# Side-chain changes in a nanobody against a YdhG-like protein

The target is a bacterial YdhG-like domain-containing protein.

Target sequence: MELTSDSKVDEVFKSYPKEVKQQMLHLRKLVLKTASEIEDLEILEETLKWGEPSYVTKHGSTLRMDWKQKNPEQYAMYFKCTSKLVETFKVVFKDKFNFEKSRAILFNLDEKIPETELKECITMALTYHKIKQLPLLGT

Starting nanobody, numbered sequentially along its chain: QLQLVESGGGLVQAGGSMRLSCAASRNIDTYRIGWHRQAPGKQRELVAKIFYDAIIYADSVKGRFTISRDNTKNTVYLQMNSLKVEDTAVYYCAATEGILSDPYWGQGTQVTVSS

Co-folded model of the target and the binder:
């Protein structure tokens, strides 16, 4: 897997408050690790969309992450709301995650992330167009 | 690596019930696991699949078959009720570690439904 990264992404991660910076770097690490484990994934693009760290693959749906000062005790991973991603996550994972409508997984700062389950969500996003026709995205 | 062993197949009269078991050689909590079947002269088809809280059934078996799992025993079950002659097939257990990974298959167990 080849990673292409916009140099401004590092600046965004450095700009997060100290309290949430570790959590955001952990999400970044999980996305990079998960992408490296996908056999047919050639290129992962790490960029900014609307100022948010964003992850783009040839056959995926764009995955984003951010922390907002408006909600200082939460951070999030965002998925395209018109996709079937979050709706599927709700069926498969139910109460393992806290969701916002059809667009986000929300994390509290002190929460331990279910990493195995989140890596499944990341994989579904990064391969979305390969699996979007399958029932429950191939689960 | 992962080994799957089916059991519980055999001969049963139409209208009867049968339970299949699939024992895995290791923990299957994170696997997509389920049952497929292949009748003589037909292509292998999905019967039922389970992953976390998600369960999928083929339309032909909905309401008659139930898939369940016991993670403490690394075992998946297929309860088959109201069996029909058309359910006659070799039933295979299959497990996939990732969405795009090749499945592991068991050897299969024959189910024969007589009229």
């Amino acid at each position: 897997m080849e990673l292409t990264s916009d140099s401004k992404v590092d600046e965004v991660f450095k700009s997060y408050p100290k309290e949430v910076k570790q959590q955001m770097l952990h999400l970044r690490k999980l996305v990079l690790k998960t992408a490296s484990e996908i056999e047919d994934l050639e290129i992962l693009e790490e960029t900014l969309k609307w100022g948010e760290p964003s992850y783009v693959t040839k056959h995926g749906s764009t995955l984003r992450m951010d922390w907002k000062q408006k909600n200082p005790e939460q951070y999030a991973m965002y998925f395209k709301c018109t996709s079937k991603l979050v709706e599927t996550f709700k069926v498969v994972f139910k109460d393992k995650f806290n969701f916002e409508k059809s667009r986000a997984i929300l994390f509290n700062l002190d929460e331990k992330i279910p990493e195995t389950e989140l890596k499944e969500c990341i994989t579904m996003a990064l391969t979305y167009h390969k699996i979007k026709q399958l029932p429950l995205l191939g689960t | 690596q992962l080994q799957l062993v089916e059991s519980g197949g055999g001969l049963v009269q139409a209208g009867g019930s049968m339970r299949l078991s699939c024992a895995a050689s290791r923990n299957i909590d994170t696997y997509r696991i389920g049952w497929h079947r292949q009748a003589p002269g037909k292509q292998r088809e999905l019967v039922a699949k389970i992953f976390y809280d998600a369960i999928i059934y083929a339309d032909s078996v909905k309401g008659r078959f139930t898939i369940s799992r016991d993670n403490t025993k690394n075992t998946v079950y297929l309860q088959m009720n109201s069996l029909k002659v058309e359910d006659t097939a070799v039933y295979y257990c299959a497990a996939t570690e990732g969405i795009l990974s090749d499945p592991y298959w068991g050897q299969g167990t024959q189910v024969t439904v007589s009229s």

All structures and changes in binding described here are computer predictions, not laboratory measurements.

## Round 1: Y52R

Q: In the binder's CDR2 loop, Y52 lies against target V92, F93, K96 and E117 and hydrogen-bonds to E117. What happens with arginine here?

A: The variant underperforms the starting design by a wide margin in silico, with no reliable placement on the target. Arginine could complement E117's charge, but probably cannot replace the ring's packing.

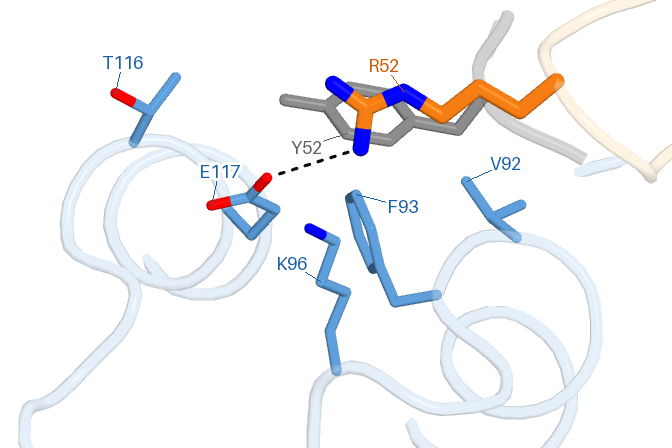
Y52R near target V92, F93, K96 and E117, with the old side chain gray, the new one orange and target residues blue. Throughout, dashed lines are the polar contacts of just the one model drawn; the text goes by what most predictions agree on, which may be fewer bonds.

## Round 2: Y52W

Q: How does a larger aromatic, tryptophan, fare in Y52's place beside target V92, F93 and E117?

A: It heavily underperforms the start in silico, and its position on the target is uncertain. Aromatic character alone seems insufficient; tyrosine's size and hydroxyl may both matter.

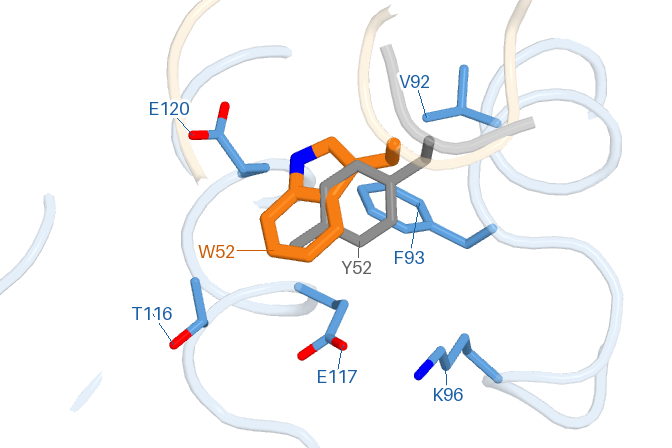
Y52W among target V92, F93, K96, E117 and E120.

## Round 3: Y52K

Q: What if lysine replaces Y52, the binder's hydrogen-bond partner for target E117?

A: In silico, this falls far below the start. No trustworthy complex emerges, perhaps because a flexible, charged chain covers target V92 and F93 poorly.

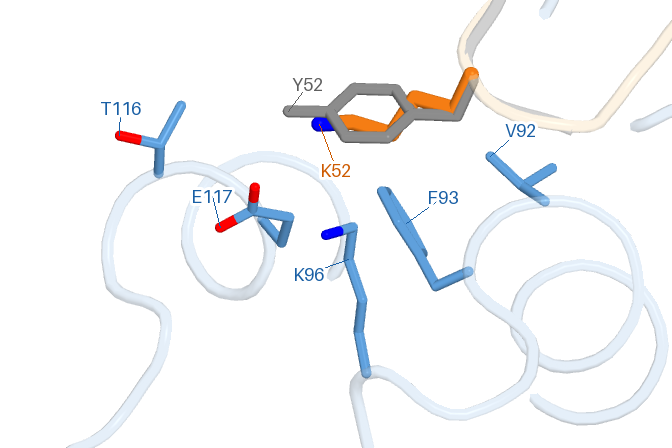
Y52K laid onto the earlier design's pose, near target V92, F93 and E117.

## Round 4: A54N and E97K

Q: Binder A54 in CDR2 touches target V92, while E97 in CDR3 grazes target E120. How do asparagine at 54 and lysine at 97 compare?

A: Together they greatly underperform the start in silico, leaving the binding mode unresolved. Polar asparagine may suit the nonpolar V92 poorly, but neither change is tested alone.

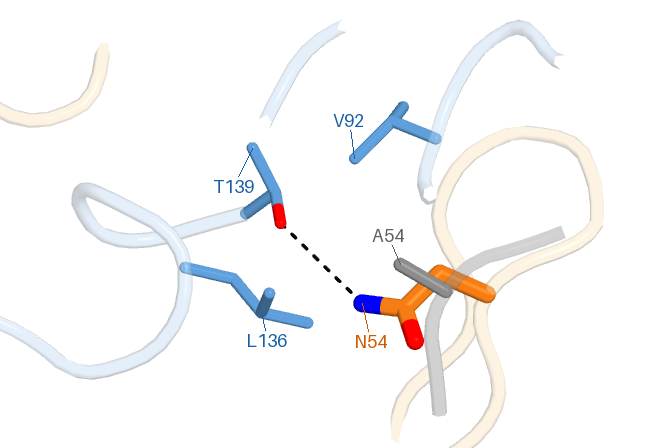
A54N beside target V92, L136 and T139.

## Round 5: Y52P

Q: Binder Y52 spans target V92, F93, K96 and E117. What does proline do there?

A: It underperforms the start severely in silico and yields no dependable pose. Proline removes the aromatic ring and hydroxyl, and may also distort CDR2.

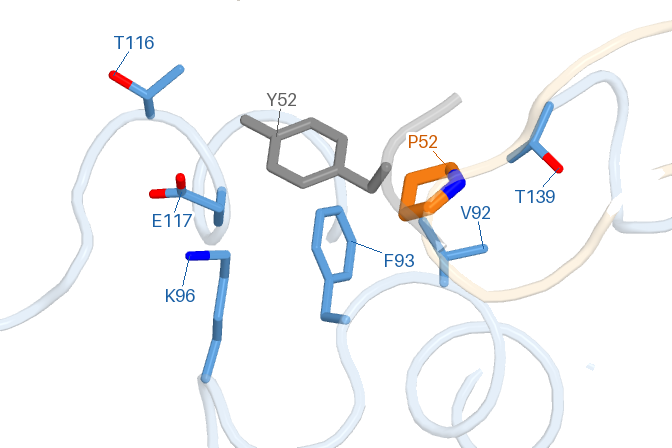
Y52P overlaid on the earlier pose, with target V92, F93, K96 and E117.

## Round 6: D53A

Q: D53 in the binder's CDR2 touches target K94 and forms a backbone-to-backbone hydrogen bond with target V92. What follows from shortening it to alanine?

A: This design outperforms the start in silico and becomes the running best. Both contacts survive, as the hydrogen bond needs no side chain. Despite the nearby lysine, the carboxylate may cost more to strip of water than it returns.

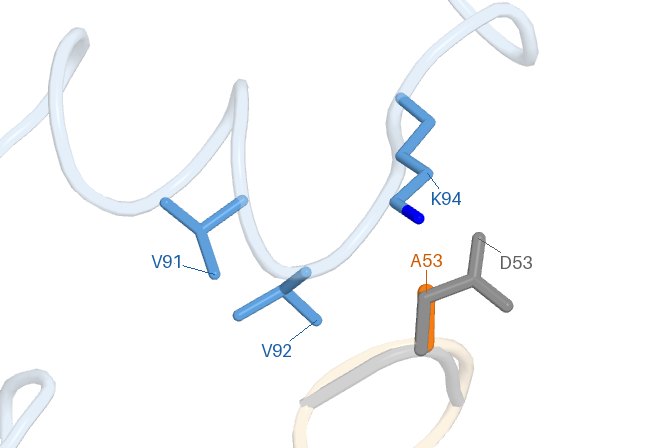
D53A beside target V91, V92 and K94.

## Round 7: R32F and E97N

Q: Binder R32 in CDR1 forms a salt bridge with target E120, hydrogen-bonds to the target's G138 backbone and touches its T139. What if R32 becomes phenylalanine while binder E97, which skims E120, becomes asparagine?

A: The pair falls far short of the running best in silico, without a credible pose. Phenylalanine can make neither of arginine's polar contacts, a likely cause, though this round cannot separate the changes.

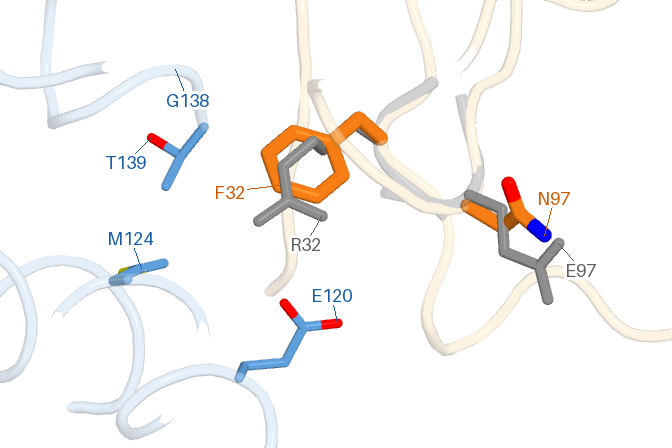
R32F and E97N laid onto the earlier pose, near target E120, M124, G138 and T139.

## Round 8: F51K

Q: In CDR2, binder F51 rests against target V92, E120 and T139. How does lysine fare there?

A: It strongly underperforms the running best in silico, and the complex is poorly defined. Any attraction to E120 apparently fails to repay the loss of a broad nonpolar face.

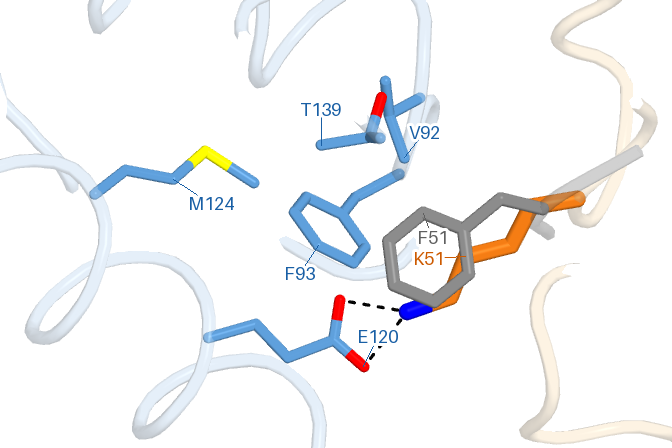
F51K among target V92, F93, E120 and T139.

## Round 9: R32K

Q: Binder R32 links target E120 to the target backbone at G138. What happens with lysine, which is also positive?

A: The variant drops far below the running best in silico, with no reliable placement. Charge alone seems inadequate: arginine's branched tip can engage two partners more readily than lysine's single amine.

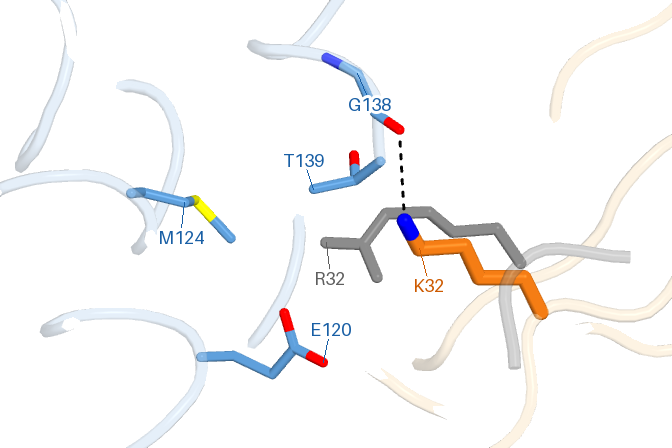
R32K near target E120, M124, G138 and T139.

## Round 10: I33V and D102P

Q: Neither binder I33 in CDR1 nor D102 in CDR3 consistently touches the target. What comes of changing them to valine and proline?

A: The pair outperforms the running best in silico, and both changes are kept alongside D53A. Neither new residue makes a lasting target contact, but binder I99 trades target M124 for G138. Proline may stiffen CDR3, or valine may alter internal packing; their shares are unknown.

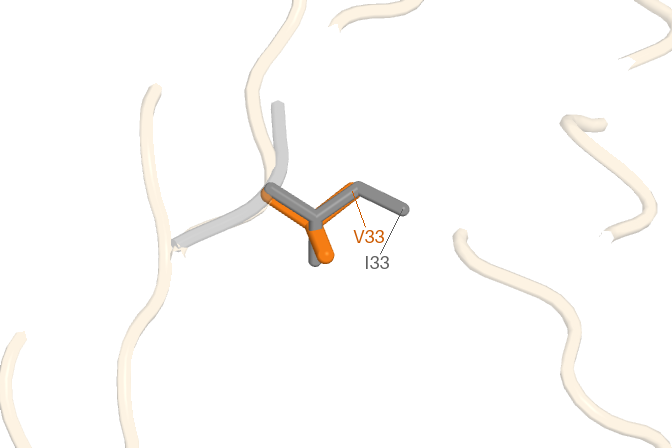
I33V, with no target residue close enough to draw.

## Round 11: Y52V

Q: What if valine takes over from binder Y52, which covers target V92 and F93 and bonds to E117?

A: It underperforms the running best dramatically in silico, and no convincing pose results. Valine is nonpolar but probably too short for this patch, and it lacks a hydroxyl.

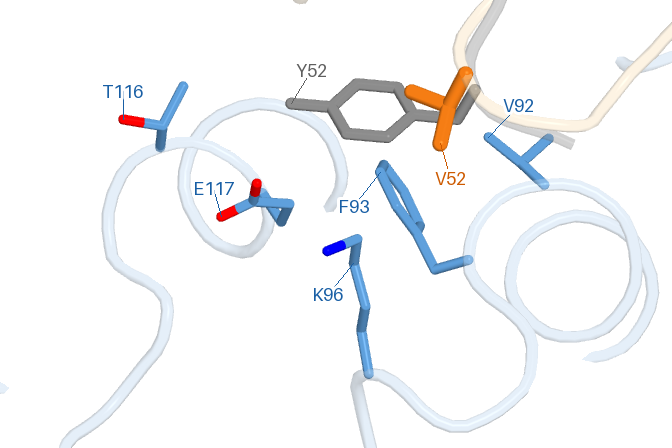
Y52V superimposed on the earlier pose, with target V92, F93, K96 and E117.

## Round 12: E97N

Q: Binder E97 only brushes target E120. What does asparagine do on its own?

A: It matches the running best in silico, more or less, and is not kept. N97 has no persistent target contact. This tolerance suggests that R32F drives the loss in round 7, although the surrounding design now differs.

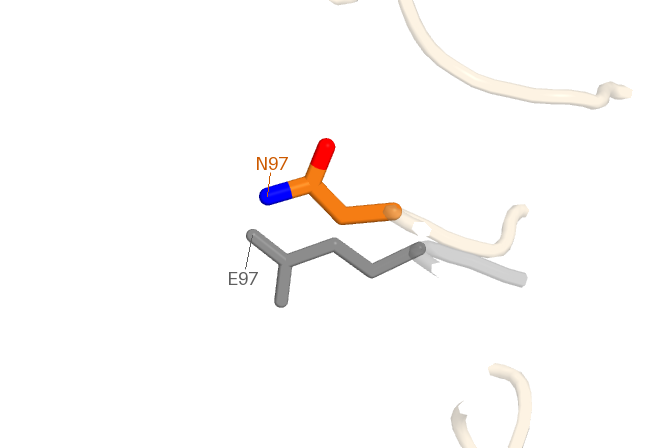
E97N, with no target residue within drawing distance.

## Round 13: F51Y and Y52R

Q: Binder F51 touches target V92, E120 and T139, while Y52 meets target V92, F93, K96 and E117. How do tyrosine at 51 and arginine at 52 fare together?

A: In silico, they underperform the running best by a large margin. Y51 adds a hydrogen bond to target E120, and R52 forms salt bridges with target E117 and E120. However, position 52 loses target K96, binder T30 loses target T116, and binder R32 loses its bond to target G138. The new polar contacts may come at the expense of overall fit.

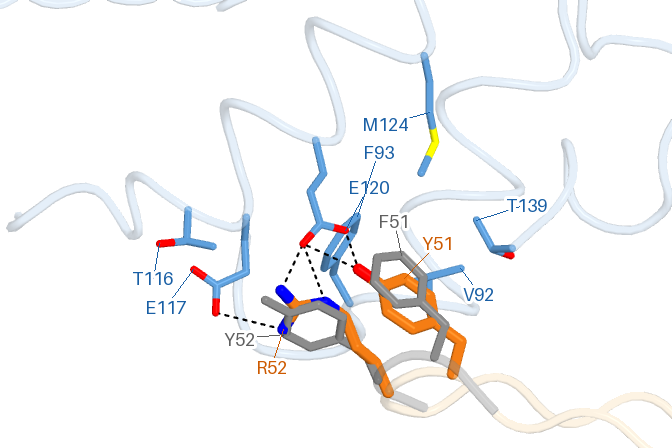
F51Y and Y52R among target V92, F93, E117, E120 and T139.

## Round 14: I55T

Q: I55 in the binder's CDR2 has no regular target partner. What is the effect of the smaller, more polar threonine?

A: The result is about level with the running best in silico, so I55 stays. T55 has no regular partner either, which probably explains the tolerance.

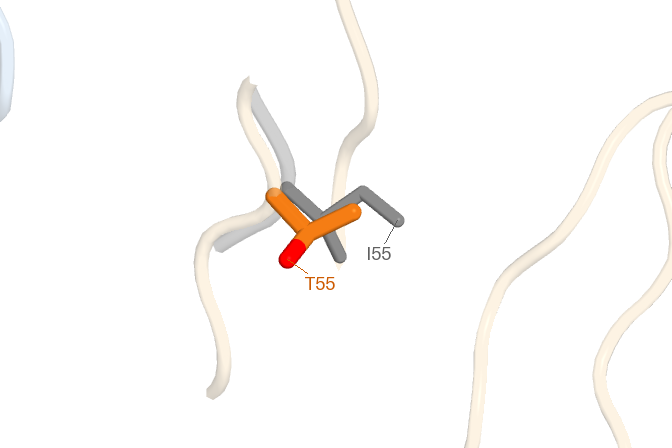
I55T, with no target residue near enough to show.

## Round 15: K49N

Q: Binder K49 in CDR2 leans on target T139 and hydrogen-bonds to its backbone. How does asparagine compare?

A: It roughly ties the running best in silico and is not carried forward. N49 loses the packing but keeps the hydrogen bond, suggesting that lysine's length and charge are dispensable.

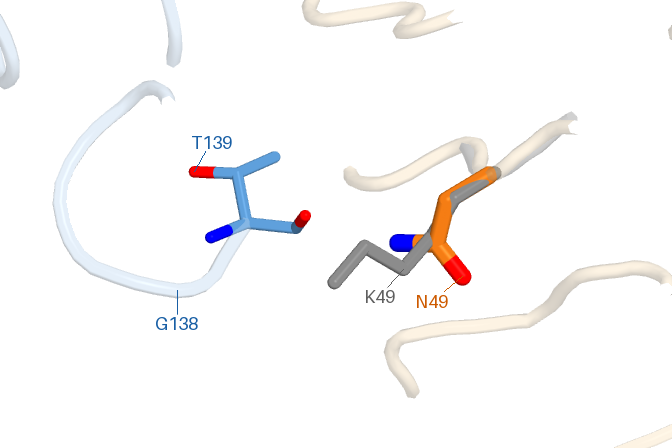
K49N beside target G138 and T139.

## Round 16: G98K

Q: G98 in the binder's CDR3 makes no sustained target contact. What if it becomes lysine?

A: The change outperforms the running best in silico and is kept. K98 just reaches target E37, and binder L100 picks up a contact with target K130, one also seen at the start. Charge attraction or a shifted loop could contribute; the faint E37 contact alone explains little.

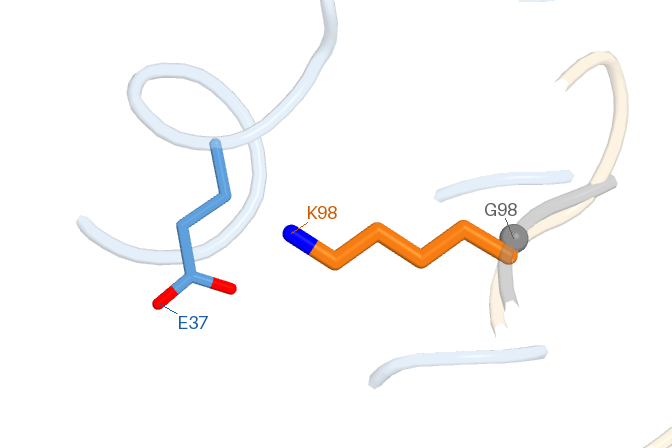
G98K near target E37.

## Round 17: T30N

Q: In CDR1, binder T30 sits against target T116. What happens with asparagine?

A: Performance in silico is essentially that of the running best, and T30 remains. N30 also touches T116, so either small polar residue seems adequate.

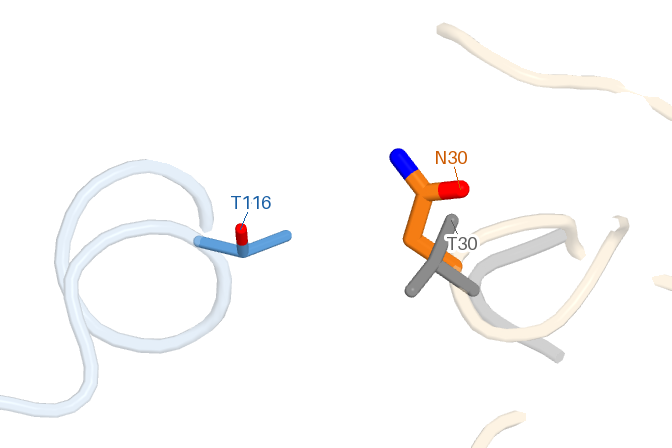
T30N beside target T116.

## Round 18: I99F

Q: Binder I99 in CDR3 nestles against target I131 and G138. How does the bulkier phenylalanine fare?

A: It underperforms the running best in silico, so I99 stays. F99 keeps both contacts and adds target T123, but binder R32 loses its bond to G138 and binder L100 loses target K130. The ring may push its neighbours out of position.

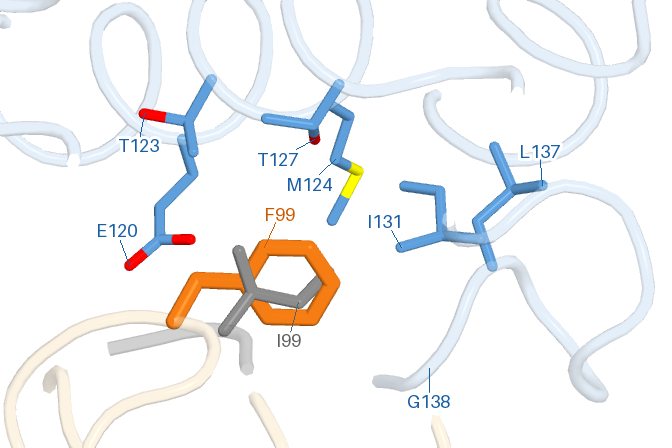
I99F among target T123, M124, I131 and G138.

## The design with I33V, D53A, G98K and D102P

The overall best carries these four changes. It far outperforms the start in silico and has a confidently predicted interface.

Final sequence: QLQLVESGGGLVQAGGSMRLSCAASRNIDTYRVGWHRQAPGKQRELVAKIFYAAIIYADSVKGRFTISRDNTKNTVYLQMNSLKVEDTAVYYCAATEKILSPPYWGQGTQVTVSS

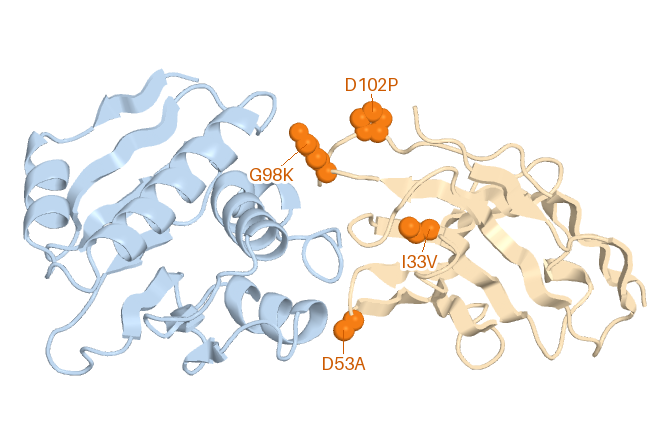
The final complex, with the target pale blue, the binder pale orange and side chains that differ from the start as orange spheres.

## What this target wants from a binder

The predictions favor an aromatic pair in CDR2: F51 against target V92, E120 and T139, and Y52 over target V92 and F93 with a hydrogen bond to E117. They also favor arginine at binder position 32, linking target E120 and G138. Every variant altering these three positions fares much worse in silico, even with similar chemistry or extra salt bridges.

Around this core, the favored binder has alanine at 53 and 54 beside target V92, I56 against target P135 and L136, and a hydrogen-bond donor at 49 for the target's T139 backbone. In CDR3, aliphatic I99 and L100 meet target I131. Predicted binding also benefits from K98 and from V33 with P102, despite little direct contact, while positions 30, 55 and 97 each tolerate a neutral polar replacement.

The predictions argue against trading the binder's central rings for charges, substituting lysine for R32, or adding aromatic bulk at 99.